Substitutions in a nanobody designed against a SpoIIAA-like protein

The target is a SpoIIAA-like protein from Mariprofundus, or possibly one domain of it: MPAKHDIDNAKKLILTIWRGEASDNELIAAMTRYQQEIRCIRDYQLYNELLDFSHTTKFDLTTKGIKEIGKIAQQSDRPDVQTKVAIVVNSALSFGLSEMYISYRNLLPNSNKELKAFKKRTEALDWLTHTDDTNNS

The starting nanobody, numbered sequentially rather than by an antibody scheme, is: EVQLVESGGGLVQPGGSLRLSCAASDYISSFWYMGWYRQAPGKGREFVAAIYADGKTNYADSVKGRFTISRDNSKNTVYLQMNSLRAEDTAVYYCAADYLYSPGDAYWGQGTQVTVSS

Predicted starting complex, target first:
């Protein structure tokens, strides 16, 4: 499944738009390639991620596929750094699959990423750029 | 091999209620995922509700506020309470479960028919 990456170094953000069909094998291959590609970014493990699936035409994922995808995605984790991953989807099916993935990742040992699903890209971007230390006034 | 057996389906009028049960042959505390799916004639299988090992739940938008998933570990059973039933809820309902560390696919029950008709 095709992907396009935009890197915002000022905001420490990797934005990825995914297209095509998201079956187990397609997404496993795509996530493997994604992990290889983001390693070319200096300090990539400090970046937050937006994964936009709103242009994906079909979802056909199993719990087996979700578990394999989660293990692949864990390769970019750092124990001493917490980053955010926003998953943008636009259907009830894809939202449920995103929540399944998030629940799996939270059960793995050494999970250090905060994951959240959104139906709107603007809400995801707001969440990714929010900090607790930001001015309260 | 884990066996899942659904029960509690039947014929109900619109606005009525049913409770589906999914009895497991193993401890349900061993599953990271248990879910309900449904398939209407001529349609693909669609997600209905899930419960995860941490107690978190998730629902399809079409059933939010009307359906509730729950579990009883002492009975090795997951329930789907279906309220305010509509004609579009008519389908065969399937239970699914998966182990956290299993390399294989999820386990599926054989399904129970729910029919909402006046």
């Amino acid at each position: 499944m095709p992907a396009k990456h935009d890197i915002d170094n000022a905001k420490k953000l990797i934005l990825t738009i995914w297209r095509g069909e998201a079956s187990d094998n397609e997404l496993i291959a795509a996530m493997t390639r994604y992990q290889q590609e983001i390693r070319c970014i200096r300090d990539y493990q400090l970046y937050n991620e937006l994964l936009d699936f709103s242009h994906t035409t079909k979802f056909d994922l199993t719990t087996k596929g979700i578990k394999e995808i989660g293990k692949i995605a864990q390769q970019s984790d750092r124990p001493d750094v917490q980053t955010k991953v926003a998953i943008v989807v636009n259907s009830a099916l894809s939202f449920g699959l995103s929540e399944m993935y998030i629940s799996y990742r939270n059960l793995l040992p050494n999970s250090n990423k905060e994951l959240k699903a959104f139906k709107k890209r603007t809400e995801a971007l707001d969440w990714l750029t929010h900090t607790d230390d930001t001015n309260n006034s | 091999e884990v066996q899942l057996v659904e029960s509690g389906g039947g014929l109900v009028q619109p606005g009525g209620s049913l409770r589906l049960s999914c009895a497991a042959s193993d401890y349900i505390s061993s599953f990271w995922y248990m879910g309900w799916y449904r398939q209407a004639p001529g349609k693909g299988r669609e997600f209905v509700a899930a419960i995860y090992a941490d107690g978190k739940t998730n629902y399809a938008d079409s059933v939010k506020g009307r359906f509730t998933i729950s579990r009883d570990n002492s009975k090795n059973t997951v329930y789907l309470q279906m309220n305010s039933l509509r004609a579009e809820d008519t389908a065969v309902y399937y239970c699914a479960a998966d182990y956290l560390y299993s390399p294989g696919d999820a386990y599926w029950g054989q399904g129970t028919q729910v029919t909402v008709s006046s």

All structures and changes in binding described here are predicted, not measured.

In the first round, variant S102P/G104E is predicted to be affinity-lowering. In the starting design, which is the baseline, Ser102 of the binder's CDR3 makes a backbone hydrogen bond to target Lys67, and binder Gly104 only grazes target Lys64 and Lys67. The variant cannot be placed reliably on the target. A glutamate near lysines looks attractive, but adding a proline and removing a glycine both restrict the backbone, so either substitution could distort the loop.

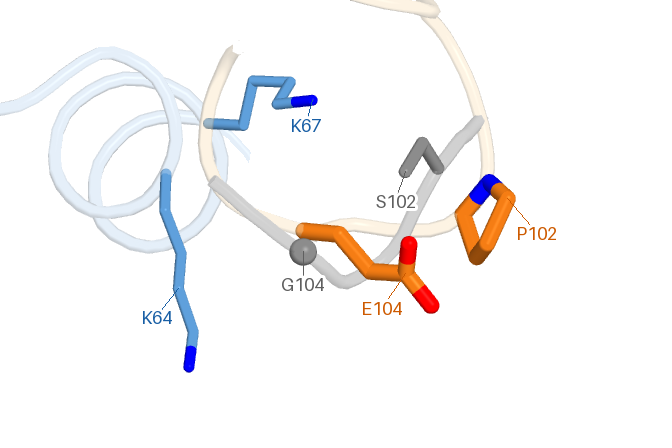
Close-up of S102P/G104E, with old side chains in gray, new ones in orange, and target Lys64 and Lys67 in blue. Only one of the repeated predictions is pictured each time, with dashes for its possible hydrogen bonds; the description keeps to bonds found in a majority of the models.

The modeling suggests that Y52L loosens binding versus the baseline. Binder Tyr52, in CDR2, lies against target Met100 and Ser103 and hydrogen bonds to the backbone of that methionine. With leucine, no dependable binding mode emerges. Leucine is hydrophobic but lacks both the flat ring and the hydroxyl, and either loss may matter.

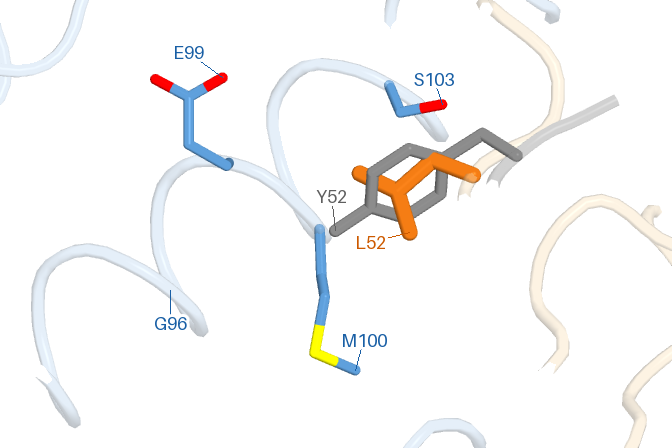
Y52L beside target Gly96, Glu99, Met100 and Ser103.

The Y33D/S102L variant may well bind less tightly than the baseline, according to the prediction. Binder Tyr33, in CDR1, rests on target Thr63 and Met100, while binder Ser102 supplies the backbone bond to target Lys67. The variant's placement is uncertain. A carboxylate beside a methionine is a plausible liability, but its effect cannot be separated from that of the leucine.

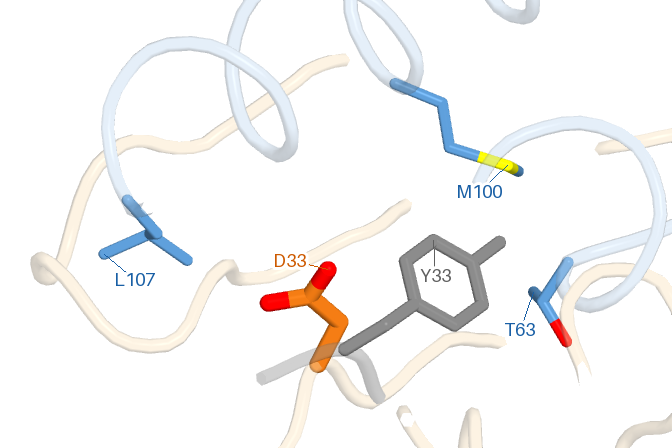
Y33D near target Thr63, Met100 and Leu107, with the variant laid onto the baseline's pose.

Relative to the baseline, P103M seems to favor complex formation in the model. Binder Pro103, in CDR3, hardly reaches target Lys64, whereas the methionine lies along target Lys67 and Glu68. Those charged residues have aliphatic stems, which a flexible nonpolar side chain can probably cover better than proline. Elsewhere, binder Asp105 gains a salt bridge to target Lys64, binder Asn58 loses its packing against target Glu99, and the salt bridge from binder Asp61 to target Lys119 disappears. P103M is carried forward in the new baseline.

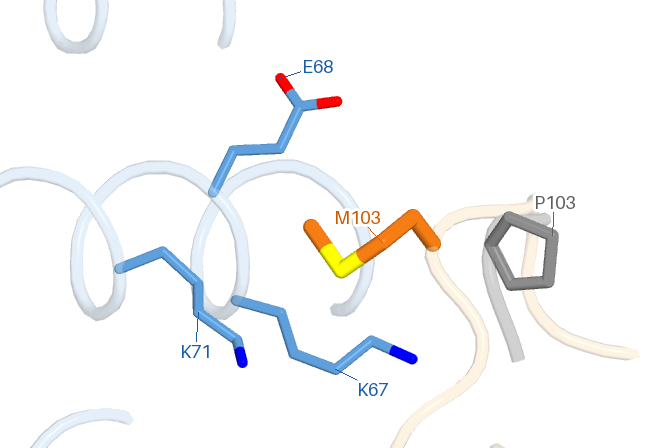
P103M with target Lys67, Glu68 and Lys71.

N58D/A106L is evaluated next, and the computed call is strongly unfavorable. Both binder positions are peripheral: Asn58 in CDR2 just brushes target Gly96, and Ala106 in CDR3 just brushes target Thr63. No convincing complex is found for the variant. Such slight contacts do not explain so large a loss, and the added charge and added bulk both remain suspects.

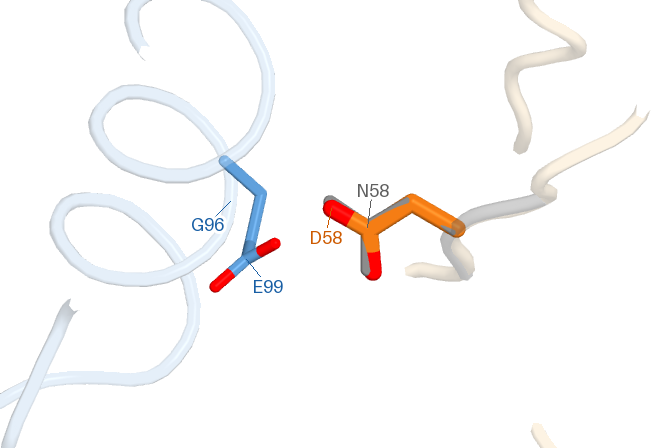
N58D near target Gly96 and Glu99, with the variant superposed on the baseline's pose.

Variant L100I is predicted to be affinity-lowering. Binder Leu100, in CDR3, sits against target Tyr104 and Leu107, and the isoleucine version has no well-defined position on the target. The two side chains are isomers, so shape is the likely issue. Branching closer to the backbone may fit this hydrophobic patch less well or alter the loop's conformation.

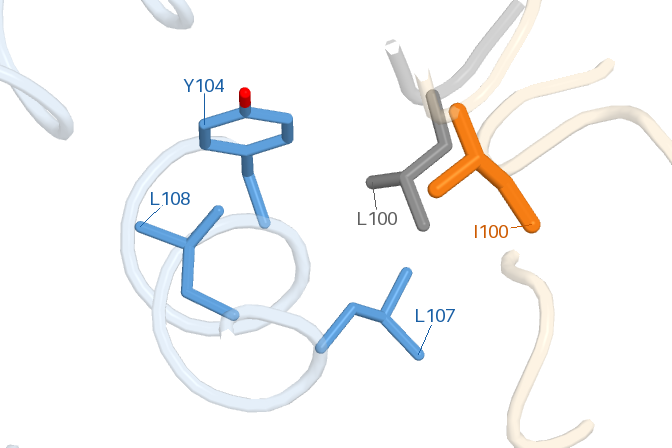
L100I with target Tyr104, Leu107 and Leu108.

The modeled complex suggests that Y52F loosens binding. Phenylalanine keeps the packing against target Met100 and Ser103, and in this baseline binder Tyr52 no longer shows its original hydrogen bond, so the contacts do not account for the loss. Since only the hydroxyl is removed, it presumably contributes something that the ring cannot supply.

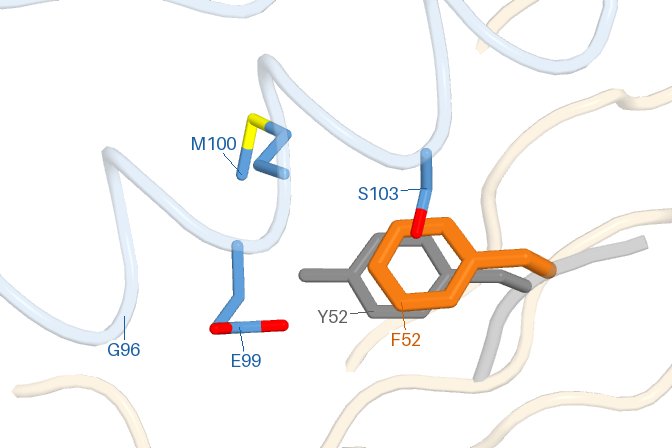
Y52F beside target Gly96, Glu99, Met100 and Ser103.

Taken alone, N58Q may well give tighter binding than the baseline, as modeled. Where binder Asn58 only skims target Gly96, glutamine packs against it and hydrogen bonds to its backbone. Glycine leaves the backbone of a helix unusually accessible, and the extra methylene probably gives the amide the reach to use it. N58Q joins P103M in the baseline.

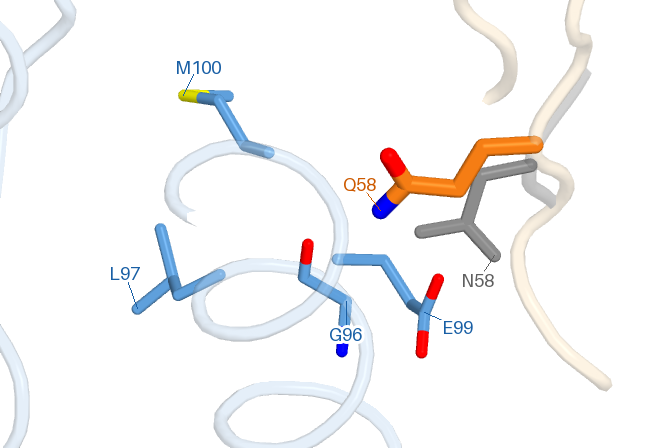
N58Q with target Gly96, Leu97, Glu99 and Met100.

Relative to this baseline, W32L/Y99A is predicted to strongly disfavor complex formation. Binder Trp32, in CDR1, spans two helical stretches of the target, touching Thr63 and Lys67 on one and Met100 and Tyr104 on the other. Binder Tyr99, in CDR3, makes a backbone hydrogen bond to target Lys67. The variant finds no reliable docking arrangement. Leucine could hardly cover the same surface as an indole, which makes it the natural suspect, although the round does not isolate it.

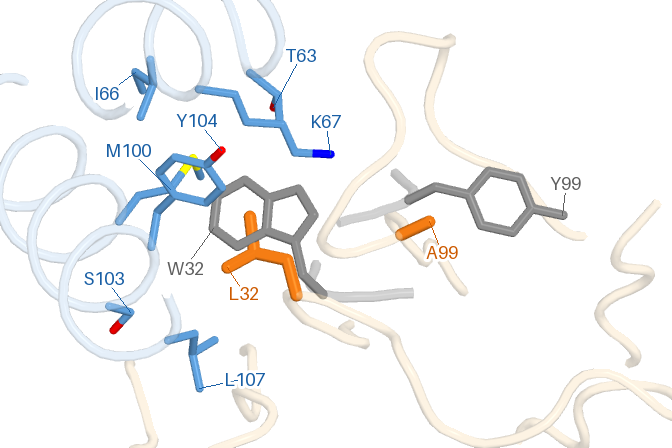
W32L/Y99A among target residues including Thr63, Lys67, Met100 and Tyr104.

For Y101K, the computed call on binding is neutral. Neither tyrosine nor lysine at this CDR3 position keeps a persistent contact with the target, which probably explains the tolerance. A salt bridge appears between binder Lys56 and target Glu99 without any evident net benefit, and the substitution is not kept.

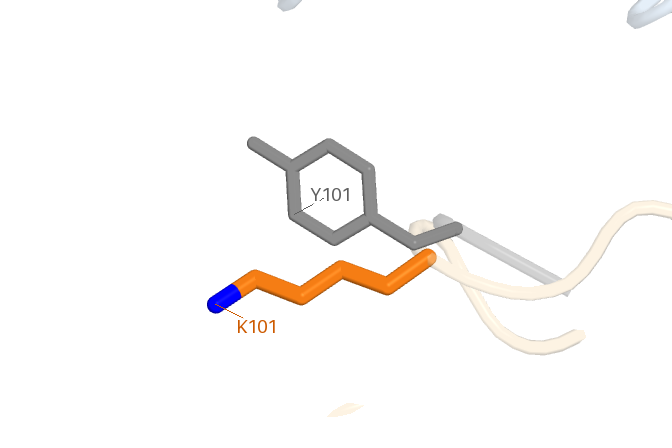
Y101K, with no target residue close enough to be drawn.

Variant Y52F/L100V is predicted to be sharply affinity-lowering. It alters both binder Tyr52, against target Met100 and Ser103, and binder Leu100, against target Tyr104 and Leu107, and the resulting complex is too uncertain to read. Y52F has already fared poorly alone, and valine shares isoleucine's early branching while being smaller, so both substitutions may contribute.

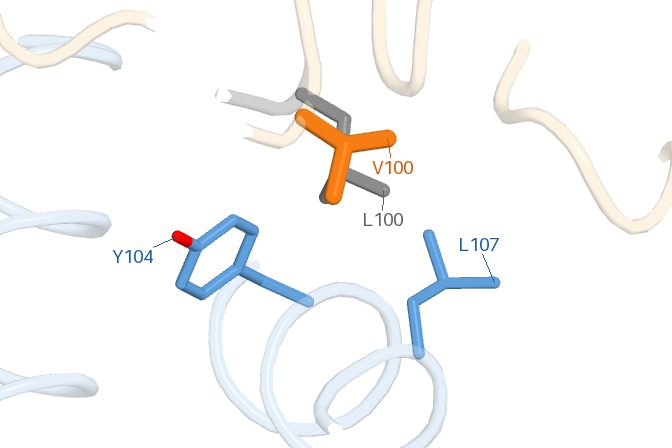
L100V with target Tyr104 and Leu107.

The modeling suggests that Y33N greatly loosens binding versus the baseline. Binder Tyr33 covers target Thr63 and Met100, and with asparagine the nanobody has no settled orientation on the target. This time the loss belongs to position 33 alone. Together with the earlier aspartate variant, it suggests that a short polar side chain is a poor match for the target's methionine and threonine methyl group.

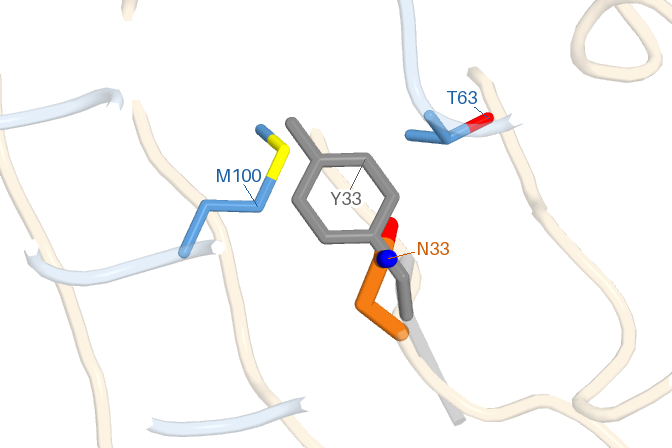
Y33N near target Thr63 and Met100, with the variant overlaid on the baseline's pose.

The Y99E variant may well bind about as tightly as the baseline, by prediction. The backbone hydrogen bond from binder position 99 to target Lys67 survives, although binder Asp98 loses its hydrogen bond to target Thr63. The new negative charge brings no salt bridge to the target's lysines, and the baseline stays as it is.

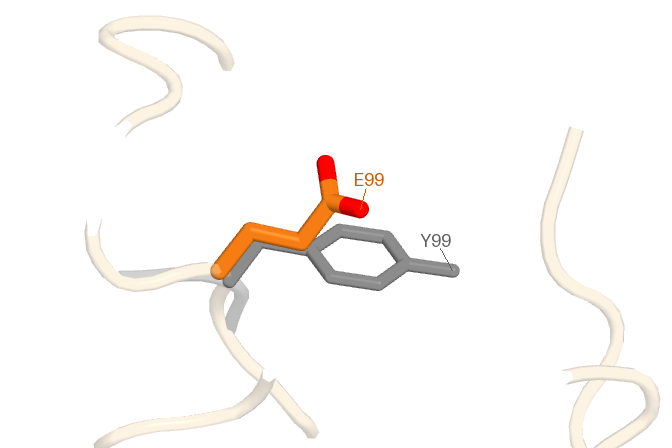
Y99E, with no target residue within drawing distance.

Y99Q seems to leave modeled complex formation unaffected. Glutamine also retains the backbone bond to target Lys67. With aromatic, acidic and neutral polar residues performing alike, binder position 99 appears to contribute mainly through its main chain. The tyrosine stays.

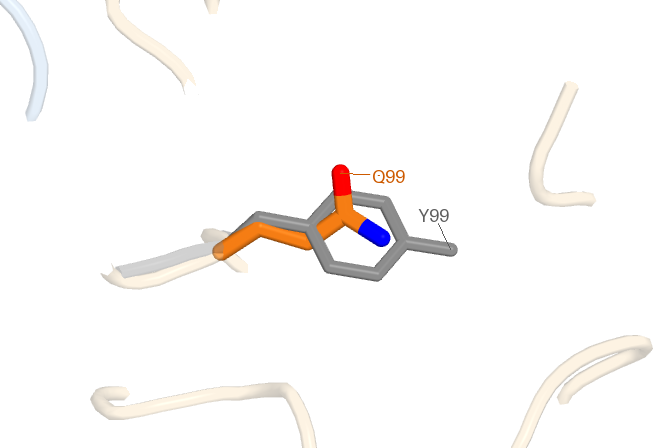
Y99Q, with no target residue near enough to show.

Y99L/A106Y is evaluated against the same baseline, and the predicted effect is strongly unfavorable. Beforehand, binder Tyr99 has its backbone bond to target Lys67 and binder Ala106 lightly touches target Thr63; afterward, no trustworthy complex is available. Both variants that enlarge Ala106 fare very badly, which hints at limited room there. Each carries a second substitution, however, and position 99 need not tolerate leucine as it does glutamine.

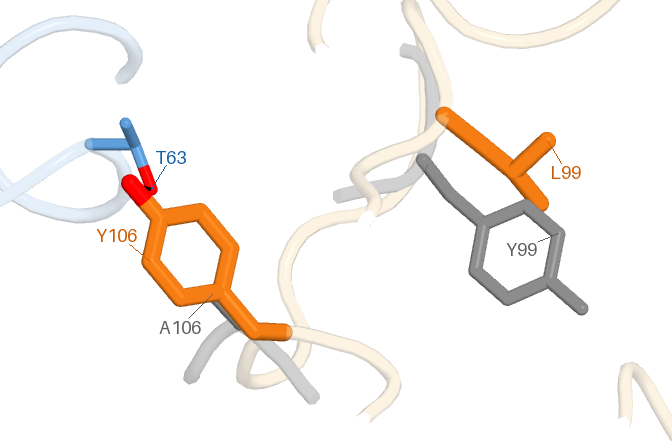
Y99L/A106Y with target Thr63.

Variant Y33M/D54N is predicted to be strongly affinity-enhancing. Binder Met33 actually makes less contact than the tyrosine, giving up target Met100 and only grazing Thr63. In CDR2, binder Asp54 has no stable contact, whereas Asn54 packs against target Leu107. Elsewhere, the binder's framework Phe47 now meets target Met100, binder Gly104 gains a backbone hydrogen bond to target Lys67, and binder Gln58 loses its packing against target Gly96 while keeping the hydrogen bond.

One reading is that methionine keeps position 33 nonpolar, unlike aspartate or asparagine, while letting the surfaces settle differently, and that a neutral amide sits more comfortably than a carboxylate beside a leucine. Neither substitution is tested alone, so the gain belongs to the pair, and both are kept.

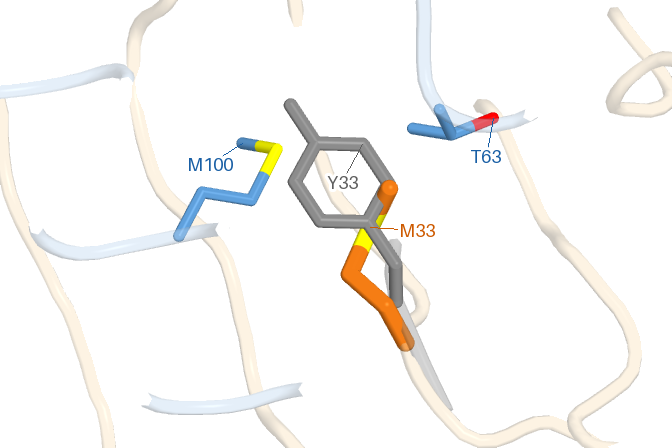
Y33M with target Thr63 and Met100.

The best design overall is therefore Y33M/D54N/N58Q/P103M, which has a confidently modeled interface and is predicted to bind far better than the start. Its sequence is: EVQLVESGGGLVQPGGSLRLSCAASDYISSFWMMGWYRQAPGKGREFVAAIYANGKTQYADSVKGRFTISRDNSKNTVYLQMNSLRAEDTAVYYCAADYLYSMGDAYWGQGTQVTVSS

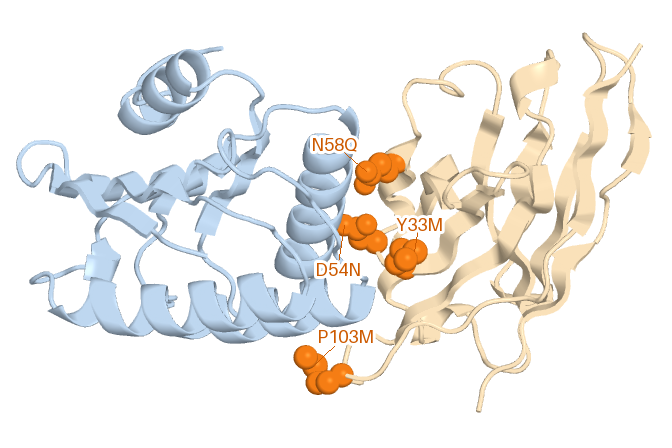
The whole final complex, with the target in pale blue, the binder in pale orange, and side chains that differ from the start as orange spheres.

The predictions favor a binder that covers the target's largely hydrophobic patch of Met100, Tyr104, Leu107 and Leu108 with well-fitted side chains. On the binder, that means a broad aromatic at Trp32, tyrosine rather than phenylalanine or leucine at 52, and leucine rather than a beta-branched residue at 100, supported by Phe47 and Ala53. They also favor methionine at 33 paired with neutral asparagine at 54, and a glutamine at 58 long enough to reach the backbone of target Gly96.

The other focus is target Lys67. The binder holds it with a salt bridge from Asp98, which also hydrogen bonds to target Thr63, and with backbone hydrogen bonds from Tyr99, Ser102 and Gly104. A long nonpolar side chain is favored at binder position 103, where methionine lies along target Lys67, Glu68 and Lys71. Binder positions 99 and 101 accept the polar replacements tried, without gain. The predictions argue against short polar residues at binder position 33 and, less certainly because those substitutions come in pairs, against shrinking Trp32, replacing Ser102 or Gly104, or adding bulk at Ala106.